# Shaping a nanobody against a CSD domain-containing protein

Our target is a CSD domain-containing protein from unclassified Bdellovibrionales.

Target sequence: MIFGRIKCYFQSRGYGYIEDFSGREVYFYYTSVEGAAPCDIVNGASVCFEVISTGIGLEAQHVKISNML

Starting nanobody, numbered sequentially along its chain: QVKLEESGGGLVQAGRSLRLSCAASEHLSSIEYMGWFRQAPGKERESVAVIAIGSGLTSYADSVKGRFTISRDNAKKTLYLQMNSLKPEDTAVYYCAAARKGIEMELSWGQGTQVTVSS

Folding the sequences together gives this model.
């Protein structure tokens, strides 16, 4: 489990990226977000997730939005 | 910037325990994440343990799960790392880090404390 914040989410394309606590950029697709509707995905939201390495970079899996405000 | 000061490092025999402390310059309520990183000679710095201050959720590197415990004391503005069953592979400089609440993940870093585990 890794922590980060949603840096950018592109609603029309259904993907974005997270900046993790180590400073890495990690891509995510809205289908990997658990327990939240795509319209509730906002920049700056705190998240926890798992990371996989792909041929094009790091991808987040099992993304959970933390209750942070 | 949050000022962070680590303490508690030293030389210890394998199988023994050590507790690291990290004093923060401000109340932890302004901080979203705190954690411990380590860097061994010739290796990249790696995350060891992280805690989300608000929720109390924790994350550990696989190499330390079941042996290390991260915790904090909000009243003392202090982060801890309890390191049990130490191995020579745990030898590194250990750094405390903090991320304030906000959009960008800007880390504040301590100066580090050396932990050396002898066989």
């Amino acid at each position: 489990m890794i922590f980060g914040r949603i840096k950018c989410y592109f609603q029309s394309r259904g993907y974005g990226y997270i900046e993790d606590f180590s400073g890495r950029e990690v891509y995510f697709y809205y289908t990997s977000v658990e327990g939240a509707a795509p319209c509730d995905i906002v920049n700056g939201a705190s998240v926890c997730f798992e990371v996989i390495s792909t041929g094009i970079g790091l991808e987040a899996q099992h993304v959970k939005i933390s209750n942070m405000l | 910037q949050v000022k962070l000061e680590e303490s508690g490092g030293g030389l210890v025999q394998a199988g023994r325990s050590l507790r690291l402390s990290c004093a923060a310059s401000e109340h932890l309520s302004s901080i979203e994440y705190m954690g411990w990183f380590r860097q061994a000679p010739g290796k990249e710095r790696e995350s060891v343990a992280v805690i989300a201050i608000g929720s109390g959720l924790t994350s550990y590197a696989d190499s330390v799960k079941g042996r290390f415990t991260i915790s904090r004391d909000n009243a003392k503005k202090t982060l801890y790392l309890q390191m049990n069953s130490l191995k020579p592979e745990d030898t590194a400089v250990y750094y405390c880090a903090a991320a304030r609440k906000g959009i960008e993940m800007e880390l504040s870093w301590g100066q580090g404390t050396q932990v050396t585990v002898s066989s």

Every structure and binding effect here comes from computation, and none from measurement.

## Design 1

Binding after p.Thr58Asp + p.Ser59Thr + p.Gly102Ser + p.Ile103Tyr is predicted to deteriorate. In the starting nanobody, our current lead, CDR2's Ser59 hydrogen-bonds to the backbone of target Met1, while Thr58 only grazes the target. In CDR3, Gly102 makes a backbone hydrogen bond to target Arg5, and Ile103 rests on target Gly44. Larger side chains might crowd that loop, but the variant has no reliable pose to inspect.

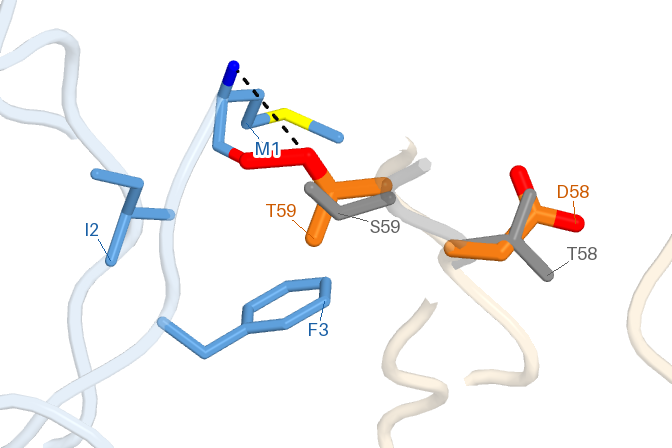
p.Ser59Thr and p.Thr58Asp beside target Met1, Ile2 and Phe3, with old side chains gray, new ones orange and target residues blue. These views use one predicted model apiece and draw its polar contacts as dashes; a bond that most other predictions lack is treated as absent in the text.

## Design 2

Per the model, binding after p.Leu107Lys moves neither up nor down. In CDR3, Leu107 leans against target Phe21. Lysine keeps that contact, presumably through its hydrocarbon stem, and adds a hydrogen bond to the Phe21 backbone. An extra bond, then, need not bring a gain, and we keep the current lead.

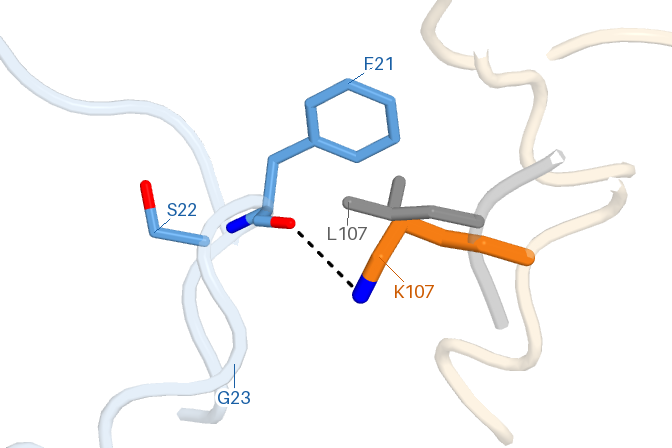
p.Leu107Lys beside target Phe21, Ser22 and Gly23.

## Design 3

My guess, going by the model, is that p.Tyr33Trp + p.Thr58Val + p.Arg100Gln weakens binding. CDR1's Tyr33 lies against target Phe3, Gly4 and Phe21 and hydrogen-bonds to the Gly4 backbone. Tryptophan may be too bulky there. But binder Arg100, whose backbone bonds to target Arg5, changes too, as does the peripheral Thr58, and the resulting pose is too uncertain to separate them.

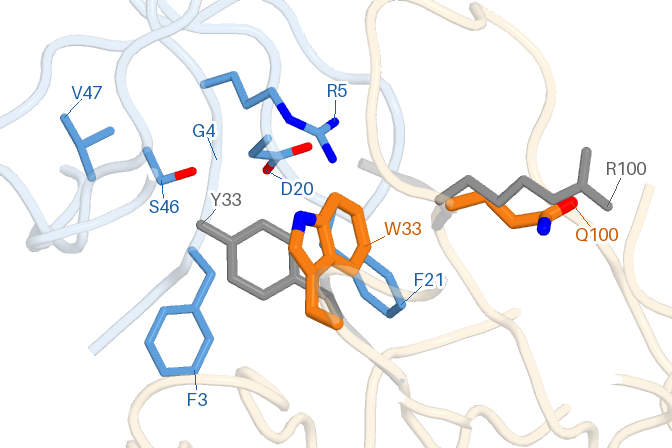
p.Tyr33Trp and p.Arg100Gln laid onto the earlier pose, near target Phe3, Gly4, Arg5 and Phe21.

## Design 4

Carrying p.Ser59Val + p.Arg100Gln + p.Lys101Met + p.Met105Val, the binder is expected to attach less firmly. Look at Met105 in CDR3: it stretches across target Gly4, Arg5, Glu19, Asp20 and Phe21. Short, branched valine probably cannot cover that ground. Still, with the binder's other positions changing too and no dependable pose, that remains an inference.

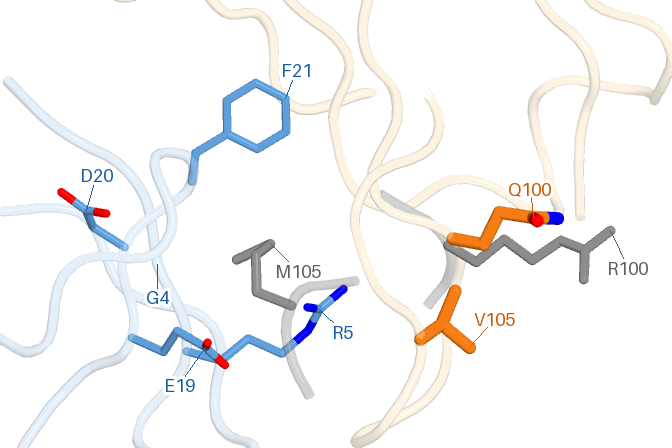
p.Met105Val and p.Arg100Gln laid onto the earlier pose, near target Arg5, Glu19, Asp20 and Phe21.

## Design 5

With p.Glu32Asp + p.Lys101Arg + p.Ile103Gly + p.Met105Phe, we likely have a poorer binder than the current lead. CDR1's Glu32 forms a salt bridge with target Arg5 and a hydrogen bond to target Ser46, and the shorter aspartate may not reach both. At binder position 105, a rigid ring replaces a flexible chain. The model cannot place this variant reliably, so no single mutation takes the blame.

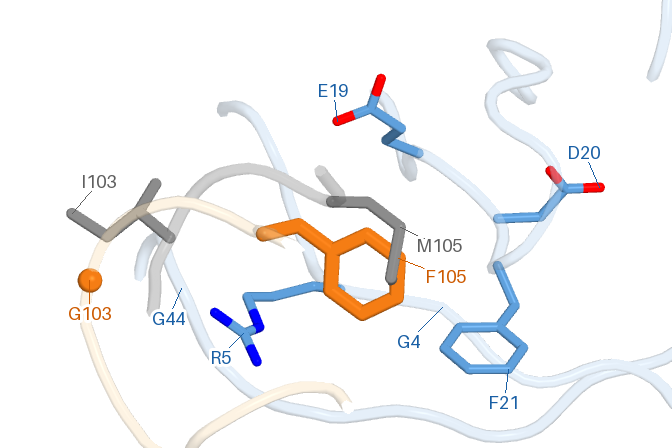
p.Met105Phe and p.Ile103Gly near target Arg5, Glu19, Phe21 and Gly44.

## Design 6

Binding after p.Ser59Gly is predicted to deteriorate. Glycine removes the binder side chain that meets target Met1 and Phe3, and the pose becomes uncertain. Because this mutation comes alone, we can infer that the starting interface depends on Ser59, perhaps for its hydrogen bond or its restraint on the backbone.

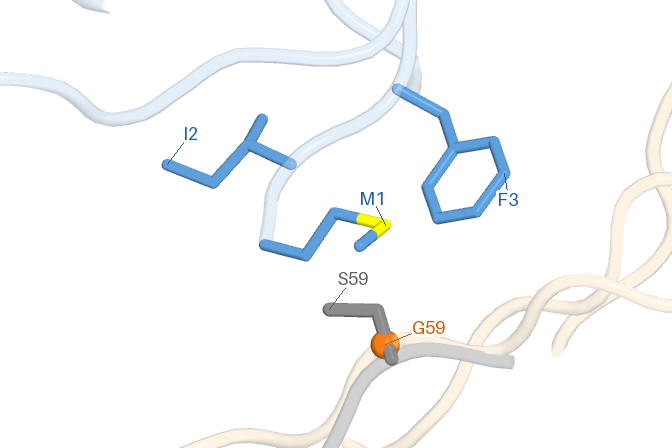
p.Ser59Gly beside target Met1, Ile2 and Phe3.

## Design 7

Per the model, binding after p.Ala99Tyr moves downward. Ala99, at the base of CDR3, sets its methyl group against target Phe21. You might hope for ring stacking from tyrosine, but no convincing complex emerges. I suspect the space accommodates only something small.

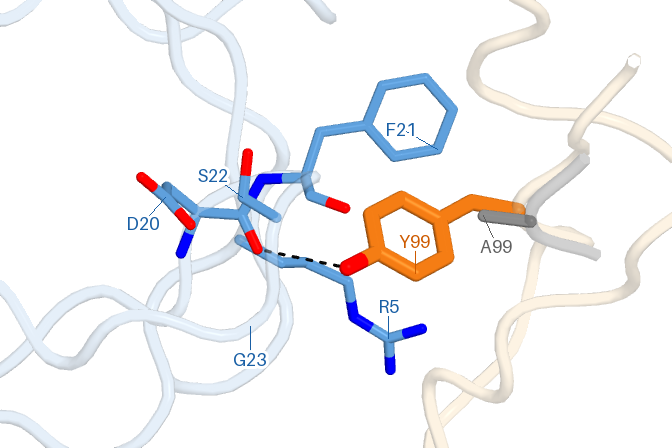
p.Ala99Tyr near target Asp20, Phe21 and Ser22.

## Design 8

My guess from the computation is that p.Tyr33His + p.Ala52Val + p.Ser59Ile weakens binding. In the current lead, all these binder positions touch target Phe3. Histidine offers a smaller, more polar ring, while valine and isoleucine add branched bulk in CDR2. Either change could spoil the fit around Phe3, though we have no trustworthy pose to check.

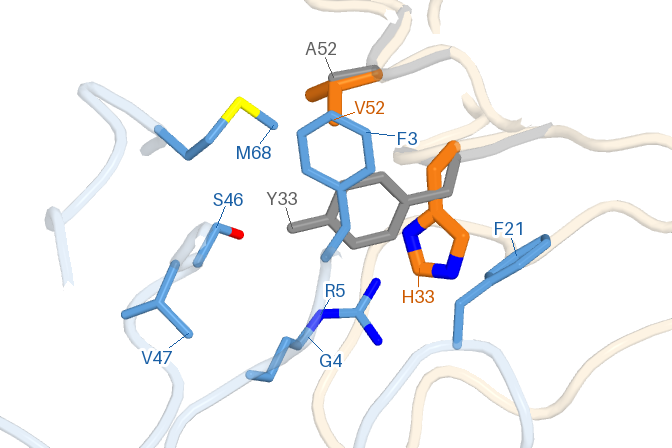
p.Tyr33His and p.Ala52Val laid onto the earlier pose, near target Phe3, Gly4 and Phe21.

## Design 9

Carrying p.Tyr33Phe + p.Thr58Ser + p.Ser59Gly + p.Ile103Val, the binder is predicted to attach less firmly. Phenylalanine keeps the ring but lacks the hydroxyl for bonding to target Gly4, and valine shortens the side chain facing target Gly44. The pose is unresolved. Remember that p.Ser59Gly was already costly alone, so we learn little about its companions.

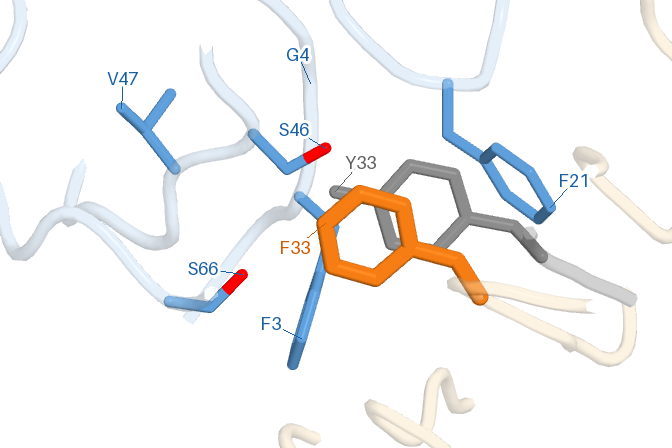
p.Tyr33Phe near target Phe3, Gly4, Phe21 and Ser46.

## Design 10

Put p.Ala52Leu in the binder, and it is likely poorer than the current lead. CDR2's Ala52 sits against target Phe3. Leucine is more hydrophobic, yet the model no longer settles on a pose. Both valine variants and leucine would add bulk here, and this isolated test suggests there is little room for it.

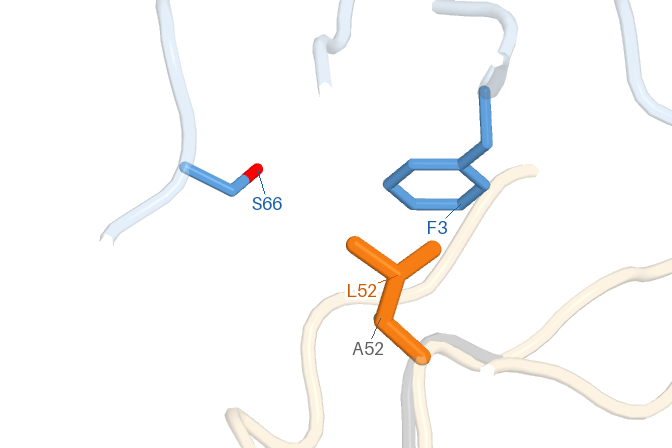
p.Ala52Leu laid onto the earlier pose, near target Phe3 and Ser66.

## Design 11

Binding after p.Glu32Leu is computed to deteriorate. Leucine can supply neither the salt bridge to target Arg5 nor the hydrogen bond to target Ser46, and the placement becomes unreliable. This polar patch seems to need a polar partner, although we cannot tell from this whether it needs a charge.

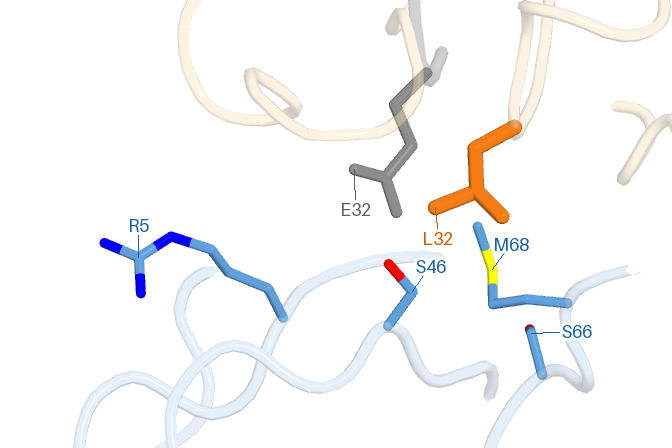
p.Glu32Leu near target Arg5, Ser46, Ser66 and Met68.

## Design 12

Per the model, binding after p.Tyr33Leu + p.Ala52Val + p.Glu104Asp moves downward. The binder loses its flat ring between target Phe3 and Phe21 and again gains bulk at position 52. CDR3's Glu104 bonds to target Arg5 through its backbone, which aspartate could also do. I therefore suspect the other mutations, without a credible pose to confirm it.

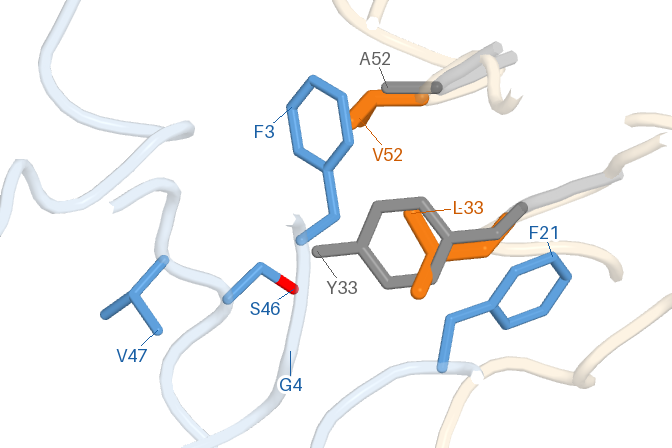
p.Tyr33Leu and p.Ala52Val near target Phe3, Gly4 and Phe21.

## Design 13

My guess, following the model, is that p.Glu32Gln + p.Tyr33Phe + p.Leu107Lys strengthens binding greatly. Binder Gln32 trades the salt bridge for a hydrogen bond to target Arg5 and keeps the bond to Ser46. Phe33 gives up target Gly4 but stays against Phe3 and Phe21. Lys107 again bonds to the target's Phe21 backbone, and binder Ala52 now reaches target Leu69.

Why would giving up polar interactions help? Burying a charge or a hydroxyl means stripping away water, and perhaps those groups never repaid the cost. Lys107 alone was neutral, which points toward the CDR1 pair or the combination. We carry all three mutations forward as the current lead.

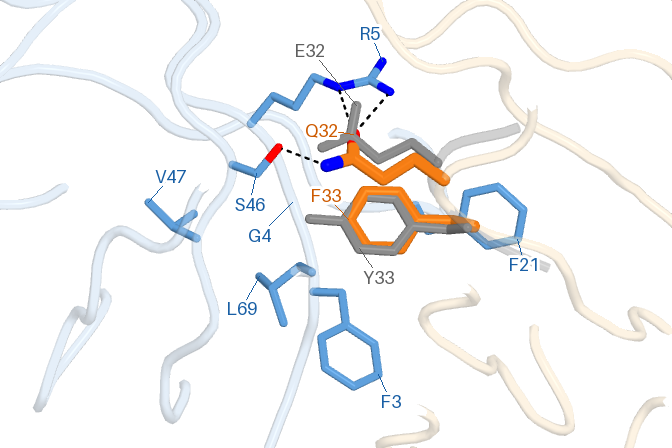
p.Tyr33Phe and p.Glu32Gln near target Phe3, Arg5, Phe21 and Ser46.

## Design 14

Carrying p.Lys101Arg, the binder is expected to attach more firmly. CDR3's Lys101 only brushes target Arg5, whereas arginine hydrogen-bonds to the backbone of Leu69, the target's last residue. Its long reach and broad guanidinium group plausibly make that possible. This mutation was obscured among others in design 5. Here it earns the credit alone and joins the current lead.

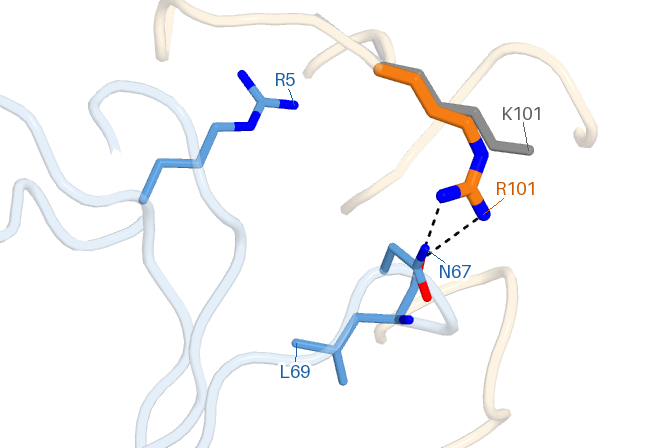
p.Lys101Arg near target Arg5, Asn67 and Leu69.

## Design 15

With p.Leu28Thr + p.Ser59Gly + p.Ile103Gly + p.Glu104Pro, we likely have a better binder than the current lead. Gly103 gives up contact with target Gly44 and makes a backbone hydrogen bond to target Arg5. Pro104 keeps its own backbone bond to Arg5, and Met105 regains one to target Glu19. Glycine's freedom beside proline's rigidity may shape CDR3 to this surface. Binder position 28 has no lasting contact before or after.

Notice that Gly59 loses the bond to target Met1. That mutation hurt in design 6, so its cost may depend on the rest of the interface, or be outweighed here. The whole set becomes the current lead.

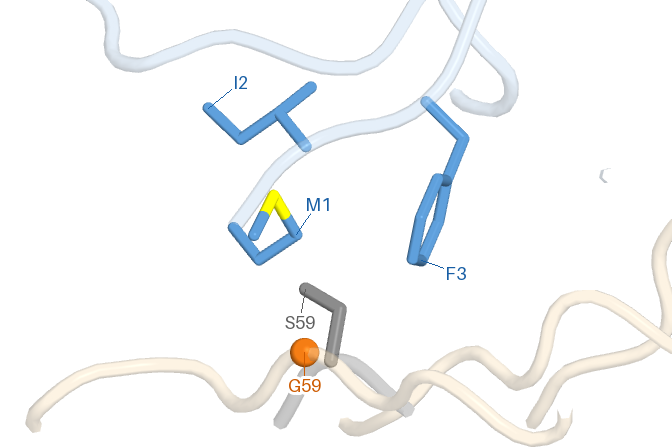
p.Ser59Gly beside target Met1, Ile2 and Phe3.

## Design 16

Binding after p.Gly103Trp is predicted to deteriorate sharply. Tryptophan spreads over target Arg5, Lys7 and Gly44, and new contacts appear elsewhere. But the backbone bonds from binder positions 103 and 104 to Arg5 disappear, Met105 leaves target Gly4, and Ser55 leaves target Leu69. The large ring apparently displaces a close backbone fit that is worth more than the added surface.

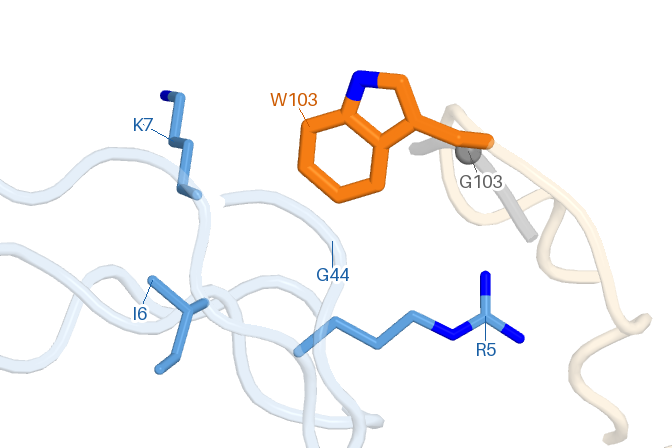
p.Gly103Trp near target Arg5, Ile6, Lys7 and Gly44.

## Design 17

Per the model, binding after p.Gly35Trp + p.Ser55Val + p.Leu57Ile + p.Gly59Phe moves far downward. Binder Gly35 and Gly59, which skim target Phe21 and Phe3 respectively, both acquire large rings. Branching also changes at Ser55, whose backbone pairs with target Met68, and at Leu57, against target Phe3. Crowding is plausible, but no reliable pose shows us where.

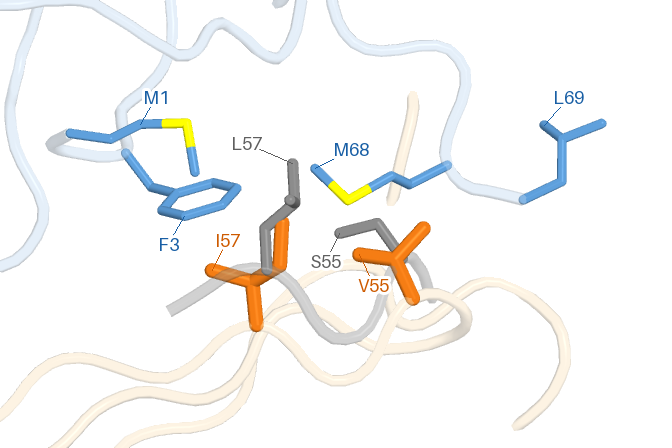
p.Ser55Val and p.Leu57Ile near target Met1, Phe3, Met68 and Leu69.

## Design 18

My guess, on the model's evidence, is that p.Gln32Glu + p.Phe33Tyr + p.Ala99Thr weakens binding greatly. The salt bridge to target Arg5 and the hydrogen bond to target Gly4 both return, and binder Thr99 still touches target Phe21. Meanwhile, binder Met105 loses target Gly4, Asp20 and its backbone bond to Glu19. This fits our reading of design 13, although threonine's extra bulk could also be responsible.

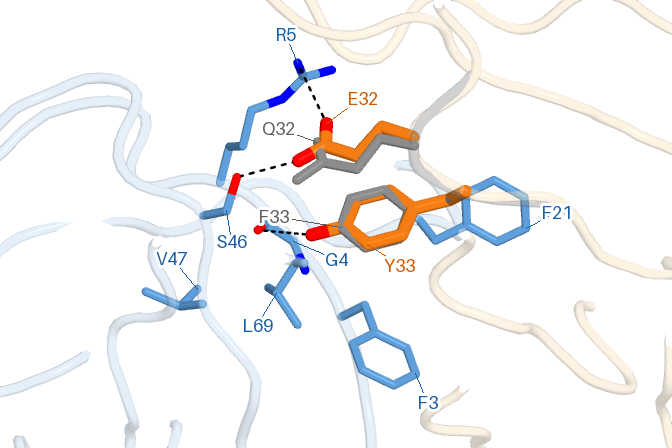
p.Phe33Tyr and p.Gln32Glu near target Phe3, Gly4, Arg5 and Ser46.

## What the target asks of a binder

The best overall is design 15, which includes the mutations from designs 13 and 14. It is predicted to bind far better than the start, with a confidently modelled interface.

Final sequence: QVKLEESGGGLVQAGRSLRLSCAASEHTSSIQFMGWFRQAPGKERESVAVIAIGSGLTGYADSVKGRFTISRDNAKKTLYLQMNSLKPEDTAVYYCAAARRGGPMEKSWGQGTQVTVSS

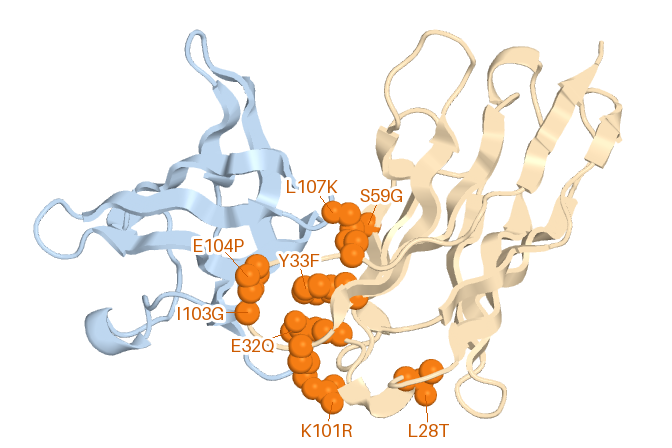
The final complex, with the target pale blue, the binder pale orange and side chains that differ from the start as orange spheres.

The predictions favor a snug, largely hydrophobic cover for target Phe3 and Phe21. Binder Phe33 and Val50 touch both rings. Ala52 and Leu57 meet Phe3, while Phe37, Ala99, Met105 and Lys107 meet Phe21. They favor keeping positions 52 and 99 small and position 105 long and flexible, though Met105 is never varied alone.

At target Arg5, they favor neutral, polar Gln32, which also reaches Ser46, and backbone hydrogen bonds from binder Arg100, Gly102, Gly103 and Pro104. At the target's tail, binder Ser55 pairs with the Met68 backbone. Arg101 is favored too, although its bond to target Leu69 is not among the final model's steady contacts.

Finally, the predictions argue against a hydrophobic residue at binder position 32, against added bulk at 52, 99 or 103, and against restoring a salt bridge or hydrogen bond at the expense of CDR3's close fit.